The binder covered a patch of the Tc1-like transposase DDE domain-containing protein, from the Terrabacteria group, made up of an exposed β-strand, the loops at its ends and the helices on either side. The binder was a 75-residue minibinder. All structures and outcomes described here were computed, and none was measured in an experiment.

The target sequence: MVVIDEIGSNLDLTPTHAWAPVGERAVASAPRNTPLNTTTIASLTHQGMGPALIVKGGVDRLTFETYLSQVLAPTLQPGQVVLVDNLSAHTSPRAQEIVAACGCRLRYLPPYSPDYSPIELAFAQIKADLRRAAARTADKLEDAIARALQQISAADARAFFQHCGYRFPPNLDQWFCT

The starting design: QDIRDPDADVVVPNANGDKIQLFSDEDERRVYARKGDRVLDDTPLVPERAINSPNPGLHIDYPIVAAAIKALAAQ

The two are predicted to dock like this:
């Protein structure tokens, strides 16, 4: 089972003094620039984090389809179930076709699902790592995201699935949602 | 070569922590994929897939990037 979700993150632009001129944060840009929103599309399996896509700004339907076809699909194995929340950006017929072409099935969580998915537990750890990193530039933020993703072990991933009520079959290459 | 900020990063969670950077150049109508200083591939920009997207440089078919991700993820 492959669980997909998005995590948002921002630069830490907290002033090192009580006041800082706005222009000191702008690299050749206008002083009124807002902080960049960085979105990471990531996946989780019982073996750990899968490949991730880090983008500036939000994730629309076409961005999600690009993640599936170009980033995730090369790592998919026939018979896997891909699970994602039921947002409009995720529910395109094209997304279904991409996953089906890999021999996989794309499934959606029910609306208003209150239970933590395993990837939300991973994201809680990643968010804590990003807060400690306090990146002040886009390059440093992207590096911090990459490091936080790598620090999630296979043992961590299995623990996240177990906490959410999933069970390992005797063959760890296969997962069954209970 | 002068390095632009990438439009997106692909993180491959292998032991090496490999990262592939994606760049677009709408003036030259090209998209580039790099791993470190190495250019993996470039390809024509496909603007029809980028229309109404906040990330227009990402809506391309990158067969060599997909092959590179598959190879790196298997390590």

At the start, binder residues D9 and V11 paired backbone to backbone with the target strand at I54 and A52. A long binder loop reached toward target V55 and D60, and I69 in the binder's helix rested on target V71. Each candidate was made from the best design so far and compared with it. All substitutions were in the binder.

The first candidate carried V10P and G17Q, and computed binding went down sharply. Binder V10 had packed against target V71, while loop residue G17 only grazed target Q150. No reliable placement of the binder emerged, so the new contacts were unknown. Proline lacks an amide hydrogen and restricts the backbone, which could have distorted the pairing strand, although losing a flexible glycine may also have mattered.

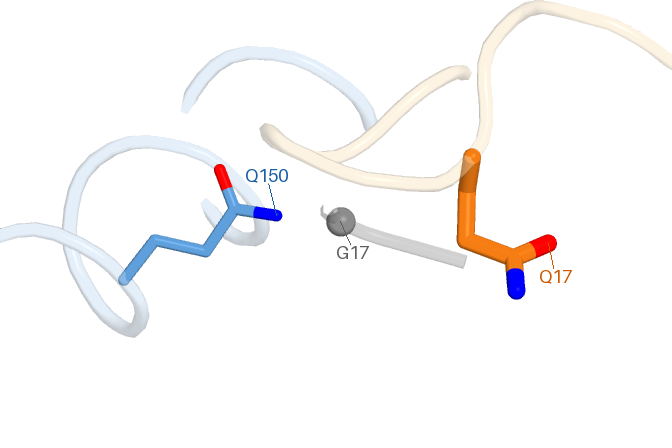
G17Q on the earlier pose near target Q150, with the old side chain gray, the new one orange and target residues blue. Here and below, any dashes link polar atoms that lie close in one sampled model; the text goes by what most predictions agree on, which may be fewer bonds.

V11T with A66F was predicted to bind much worse. Binder V11 had lain against a nonpolar patch formed by target I54, A146 and L149, and helix residue A66 had brushed target Q70 and P74. Threonine keeps valine's shape but would bring a hydroxyl into that patch, while phenylalanine needs far more room than alanine. Either might explain why the model could not settle on a complex.

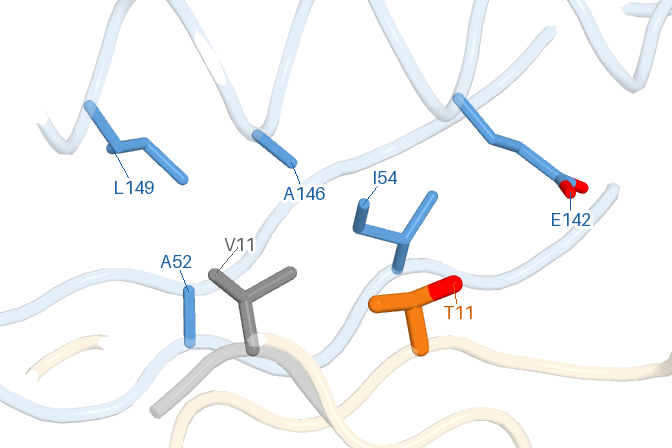
V11T on the earlier pose, with target A52, I54, E142, A146 and L149.

The pairing of D5K and P13R came out behind in the prediction, with no dependable pose. Binder D5 had been in marginal contact with target K56, and P13 had packed on the target loop at G50 and P51. Lysine would put like charges near each other, and arginine would replace a compact ring with a long, charged chain.

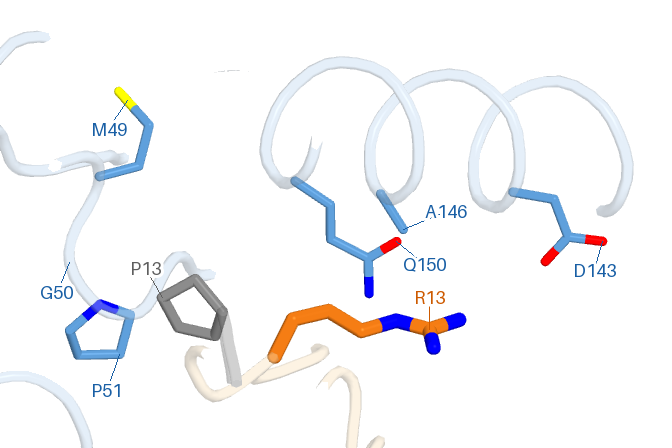
P13R on the earlier pose, with target M49, G50, P51, D143, A146 and Q150.

For V11F and L58R, the predicted effect was strongly negative, and the binder's position became uncertain. Phenylalanine kept position 11 nonpolar but may have been too large for the space beside target I54, A146 and L149. Arginine, meanwhile, brought a charge to where binder L58 had made a hydrophobic contact with target V55.

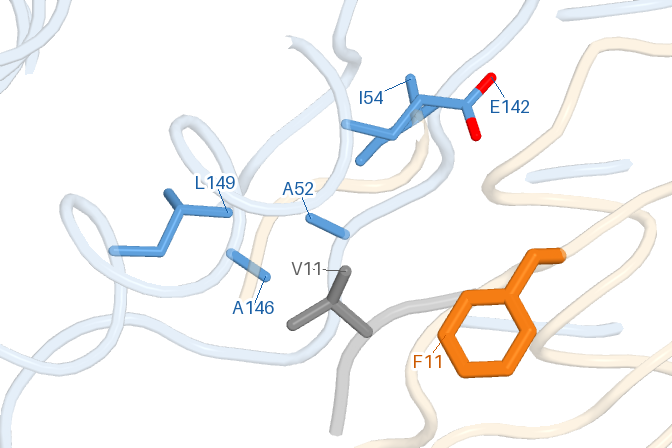
V11F on the earlier pose, with target A52, I54, E142, A146 and L149.

N52M and N55Q, both in the long loop, lowered computed binding greatly. Binder N52 had scarcely reached target D60, but N55 had packed on target V55 and hydrogen-bonded to the backbone of target G58. Glutamine carries the same amide one carbon farther out, possibly too far for that bond, though the model gave no trustworthy pose in which to check.

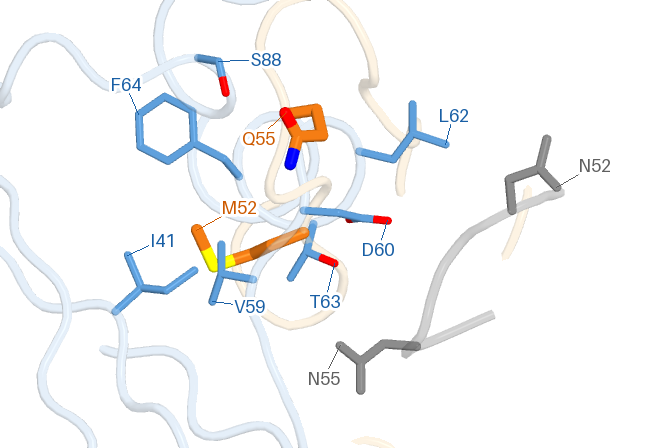
N55Q and N52M on the earlier pose, with target residues including V59, D60, L62 and T63.

A candidate with A8V and I69A was predicted to bind worse and could not be placed reliably. Binder A8 had lightly touched the target strand from L53 to V55, where a branched side chain might have been crowded. Shortening binder I69 to alanine would also remove much of the surface that had packed against target V71.

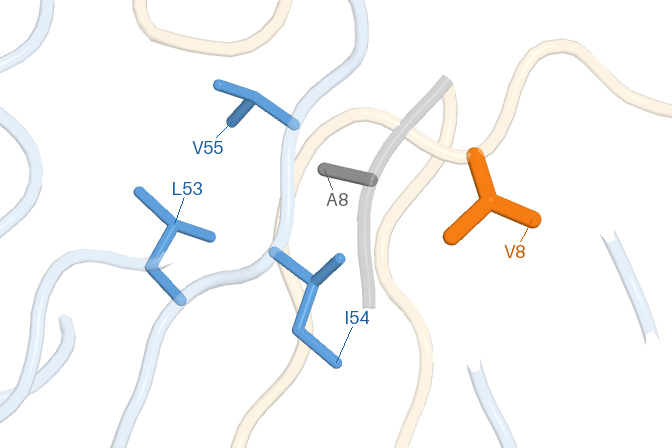
A8V on the earlier pose, with target L53, I54 and V55.

With A8D and D18E, computed binding fell steeply, and no clear binding arrangement was found. Binder D18 had made no lasting contact with the target, so suspicion fell more on position 8, beside the nonpolar target residues L53, I54 and V55. Aspartate, like valine, is larger than alanine, and its charge would be costly to shield from water.

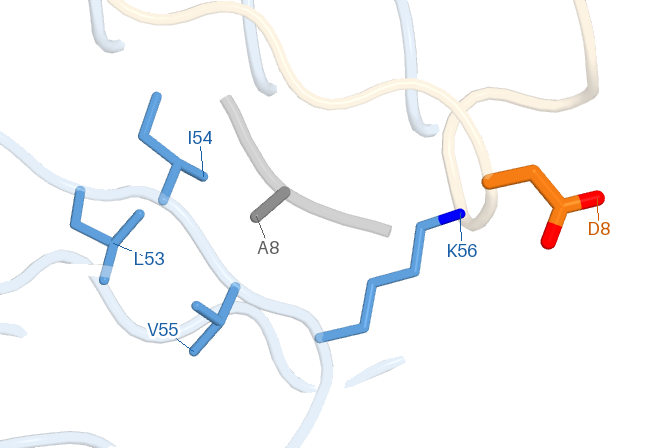
A8D on the earlier pose, with target L53, I54, V55 and K56.

H59M together with I60L came out far behind in the prediction. These binder loop residues had only skimmed target T66 and Q70, respectively, and the candidate had no well-defined pose. Such light contacts did not explain so large a loss.

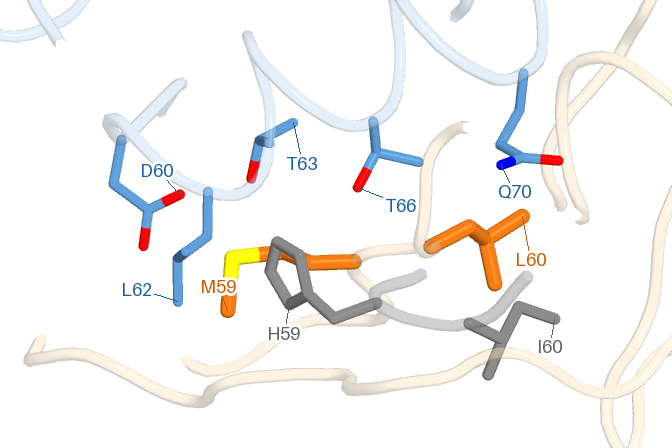
I60L and H59M on the earlier pose, with target D60, L62, T63, T66 and Q70.

The predicted effect of N55T and A66Y was large and negative, and the complex was again unresolved. Threonine is shorter than asparagine and might not have reached the backbone of target G58. Together with the glutamine candidate, this hinted that the geometry of binder N55 mattered. Both times, however, another substitution was present, here a bulky ring near target Q70 and P74.

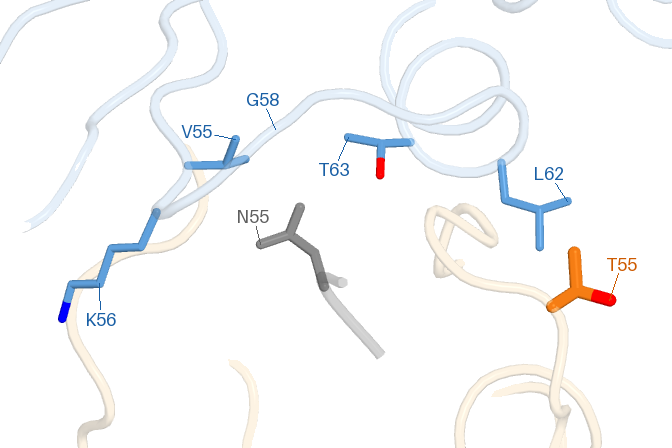
N55T on the earlier pose, with target V55, K56, G58, L62 and T63.

G17S and S53A were predicted to make binding much worse, leaving no credible pose. Alanine removed the hydroxyl through which binder S53 had hydrogen-bonded to target D60. Serine at binder position 17, near target Q150, may also have restricted a loop conformation that glycine allowed.

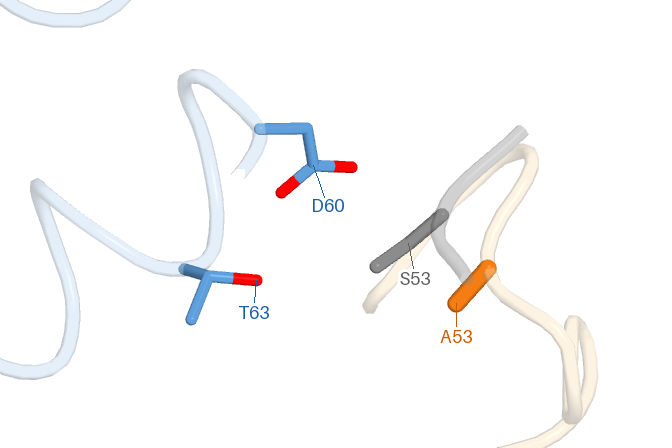
S53A on the earlier pose, with target D60 and T63.

Computed binding went down with V11S and L58I, and the binder's placement was doubtful. Serine offered little nonpolar surface to target I54, A146 and L149. Taken with threonine and phenylalanine, it suggested that valine had a suitable size and polarity, although none of these substitutions was tried alone. Isoleucine branches closer to the backbone than leucine and may have fitted differently against target V55.

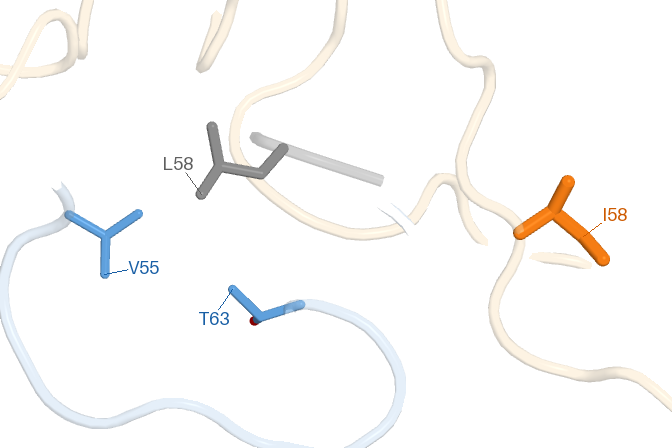
L58I on the earlier pose, with target V55 and T63.

The candidate bearing D9S and V12I was predicted to bind much better and became the best design so far. Binder D9 had held its negative charge close to target E142. Serine kept the backbone bond to target I54 and now hydrogen-bonded to E142 and packed against it, plausibly turning repulsion into attraction. Binder I12 just touched target P51, where valine had made no steady contact. Elsewhere, the backbone of binder N14 bonded to target Q150, binder N55 bonded to the backbone of target K56, and binder L58 packed on target L53. The contacts pointed to D9S as the likelier cause, but it was not isolated.

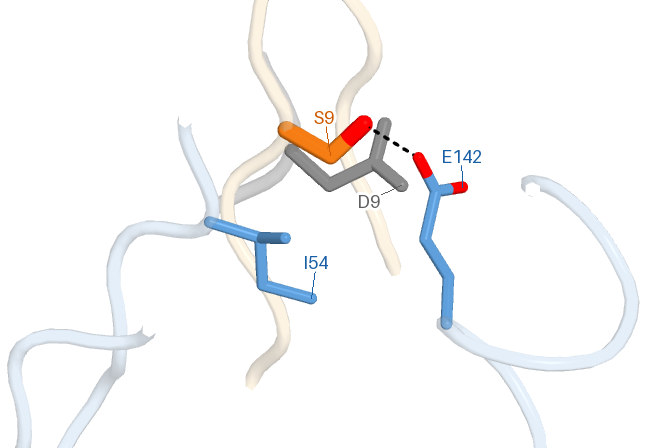
D9S with target I54 and E142.

A15F and R49M, added to that design, sent computed binding far down. Binder A15 had made a backbone hydrogen bond to target Q150, whereas phenylalanine held no steady contact, and the bond from neighboring N14 disappeared too. Methionine at binder position 49 packed on target L62, as arginine had. Binder G17 picked up a backbone bond to target Q150 and L58 packed on target V55, but binder P6 lost its bond to target K56 and H59 its packing on target T63. The large ring may have rearranged the loop facing Q150.

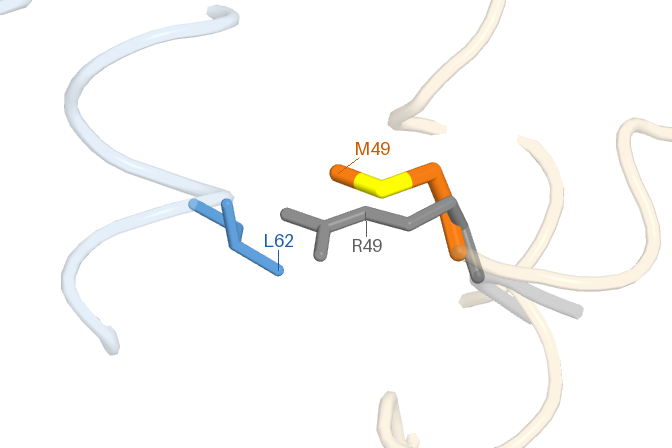
R49M with target L62.

P13I with P44L came out behind in the prediction. Binder position 44 stayed clear of the target, but the pose shifted. Binder P13 had packed on target M49, G50 and L149; isoleucine instead paired with the backbone of target A52 and packed on A52, I54, A146 and L149, taking over the role of binder V11. V11 moved along to pair with target I54 and pack on E142, and binder D7 met target A138. Binder S9 lost its bonds to target I54 and E142, and P6 its bond to target K56. The strand had apparently slipped by two residues, perhaps because isoleucine supplied the amide hydrogen that proline lacks.

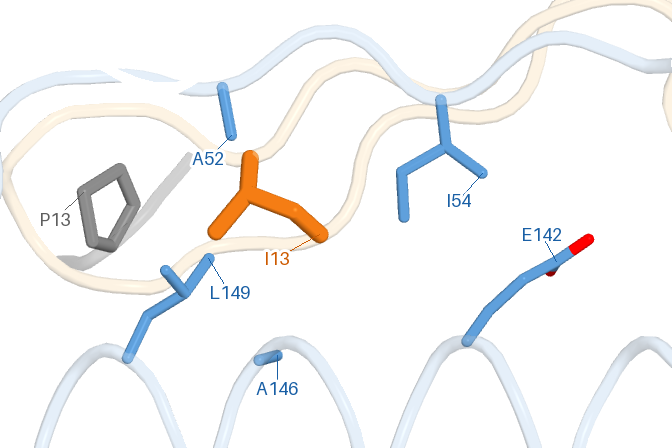
P13I with target A52, I54, E142, A146 and L149, the old binder laid onto the new pose.

For D7E and T43P the predicted effect was positive, and both were carried forward. Binder E7 only grazed target V55 and K56, as aspartate had, and position 43 had no steady target contact before or after. The differences lay elsewhere: binder D5 formed a salt bridge with target K56, and binder L58 packed on target V55 and exchanged its packing on target T66 for a backbone hydrogen bond. The bonds from binder P6 and N55 to target K56 were lost. Proline may have stiffened its loop, but the substituted residues' own contacts did not account for the gain.

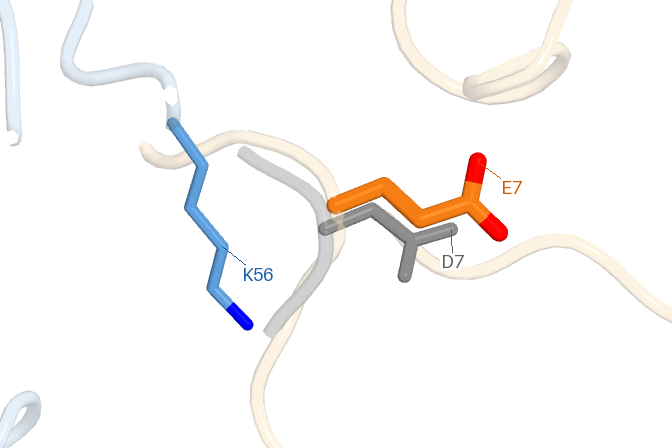
D7E with target K56.

L22I and I64V left computed binding about the same and were not kept. These conservative changes, in the binder's second strand and its helix, involved no steady target contact before or after. Binder Q21 lost a hydrogen bond to target E142 at no evident cost.

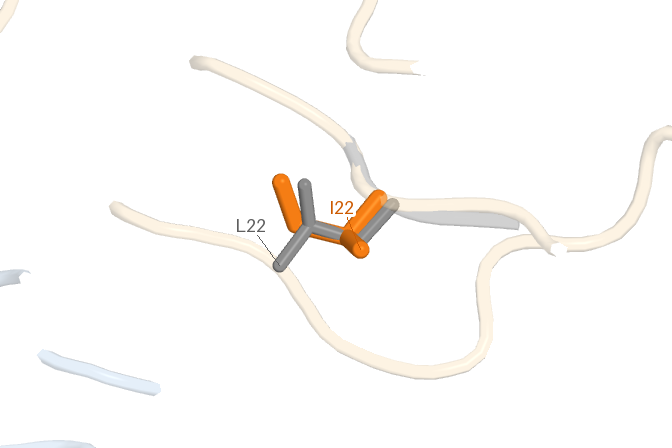
L22I, with no target residue close enough to be drawn.

The best design overall therefore carried D7E, D9S, V12I and T43P. It had a confidently modelled interface and was predicted to bind far better than the starting design.

The final sequence: QDIRDPEASVVIPNANGDKIQLFSDEDERRVYARKGDRVLDDPPLVPERAINSPNPGLHIDYPIVAAAIKALAAQ

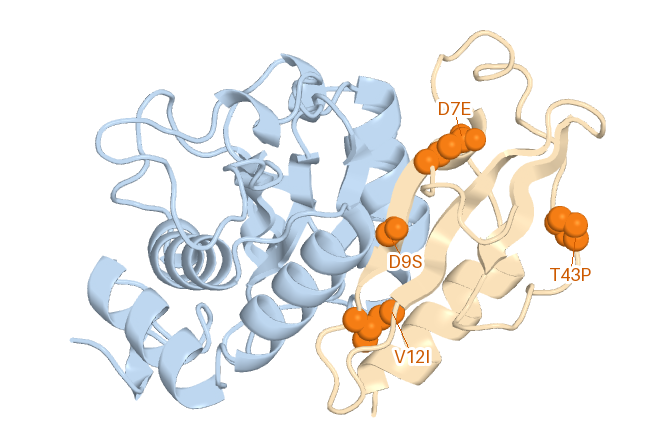
The whole final complex, with the target pale blue, the binder pale orange and side chains that differ from the start as orange spheres.

The predictions favored a binder strand paired with target I54 and A52 through positions 9 and 11. Position 9 suited a small, neutral hydrogen-bonding side chain facing target E142, and position 11 a compact nonpolar one against target I54 and A146. Proline at binder position 13 appeared to hold the register, with the backbone of N14 and A15 bonding to target Q150. Binder V10, L58 and I69 supplied hydrophobic packing on target V71, V55 and P51. Charges were complementary, with binder D5 meeting target K56 and binder K19 meeting target D139, E142 and D143.

Since substitutions always came in pairs, the cautions remained inferences. The predictions argued against an acid at binder position 9, proline at 10, polar or bulky residues at 11, enlarging A8, placing aromatic rings at 15 or 66, and disturbing G17 or the long loop around S53, N55 and L58.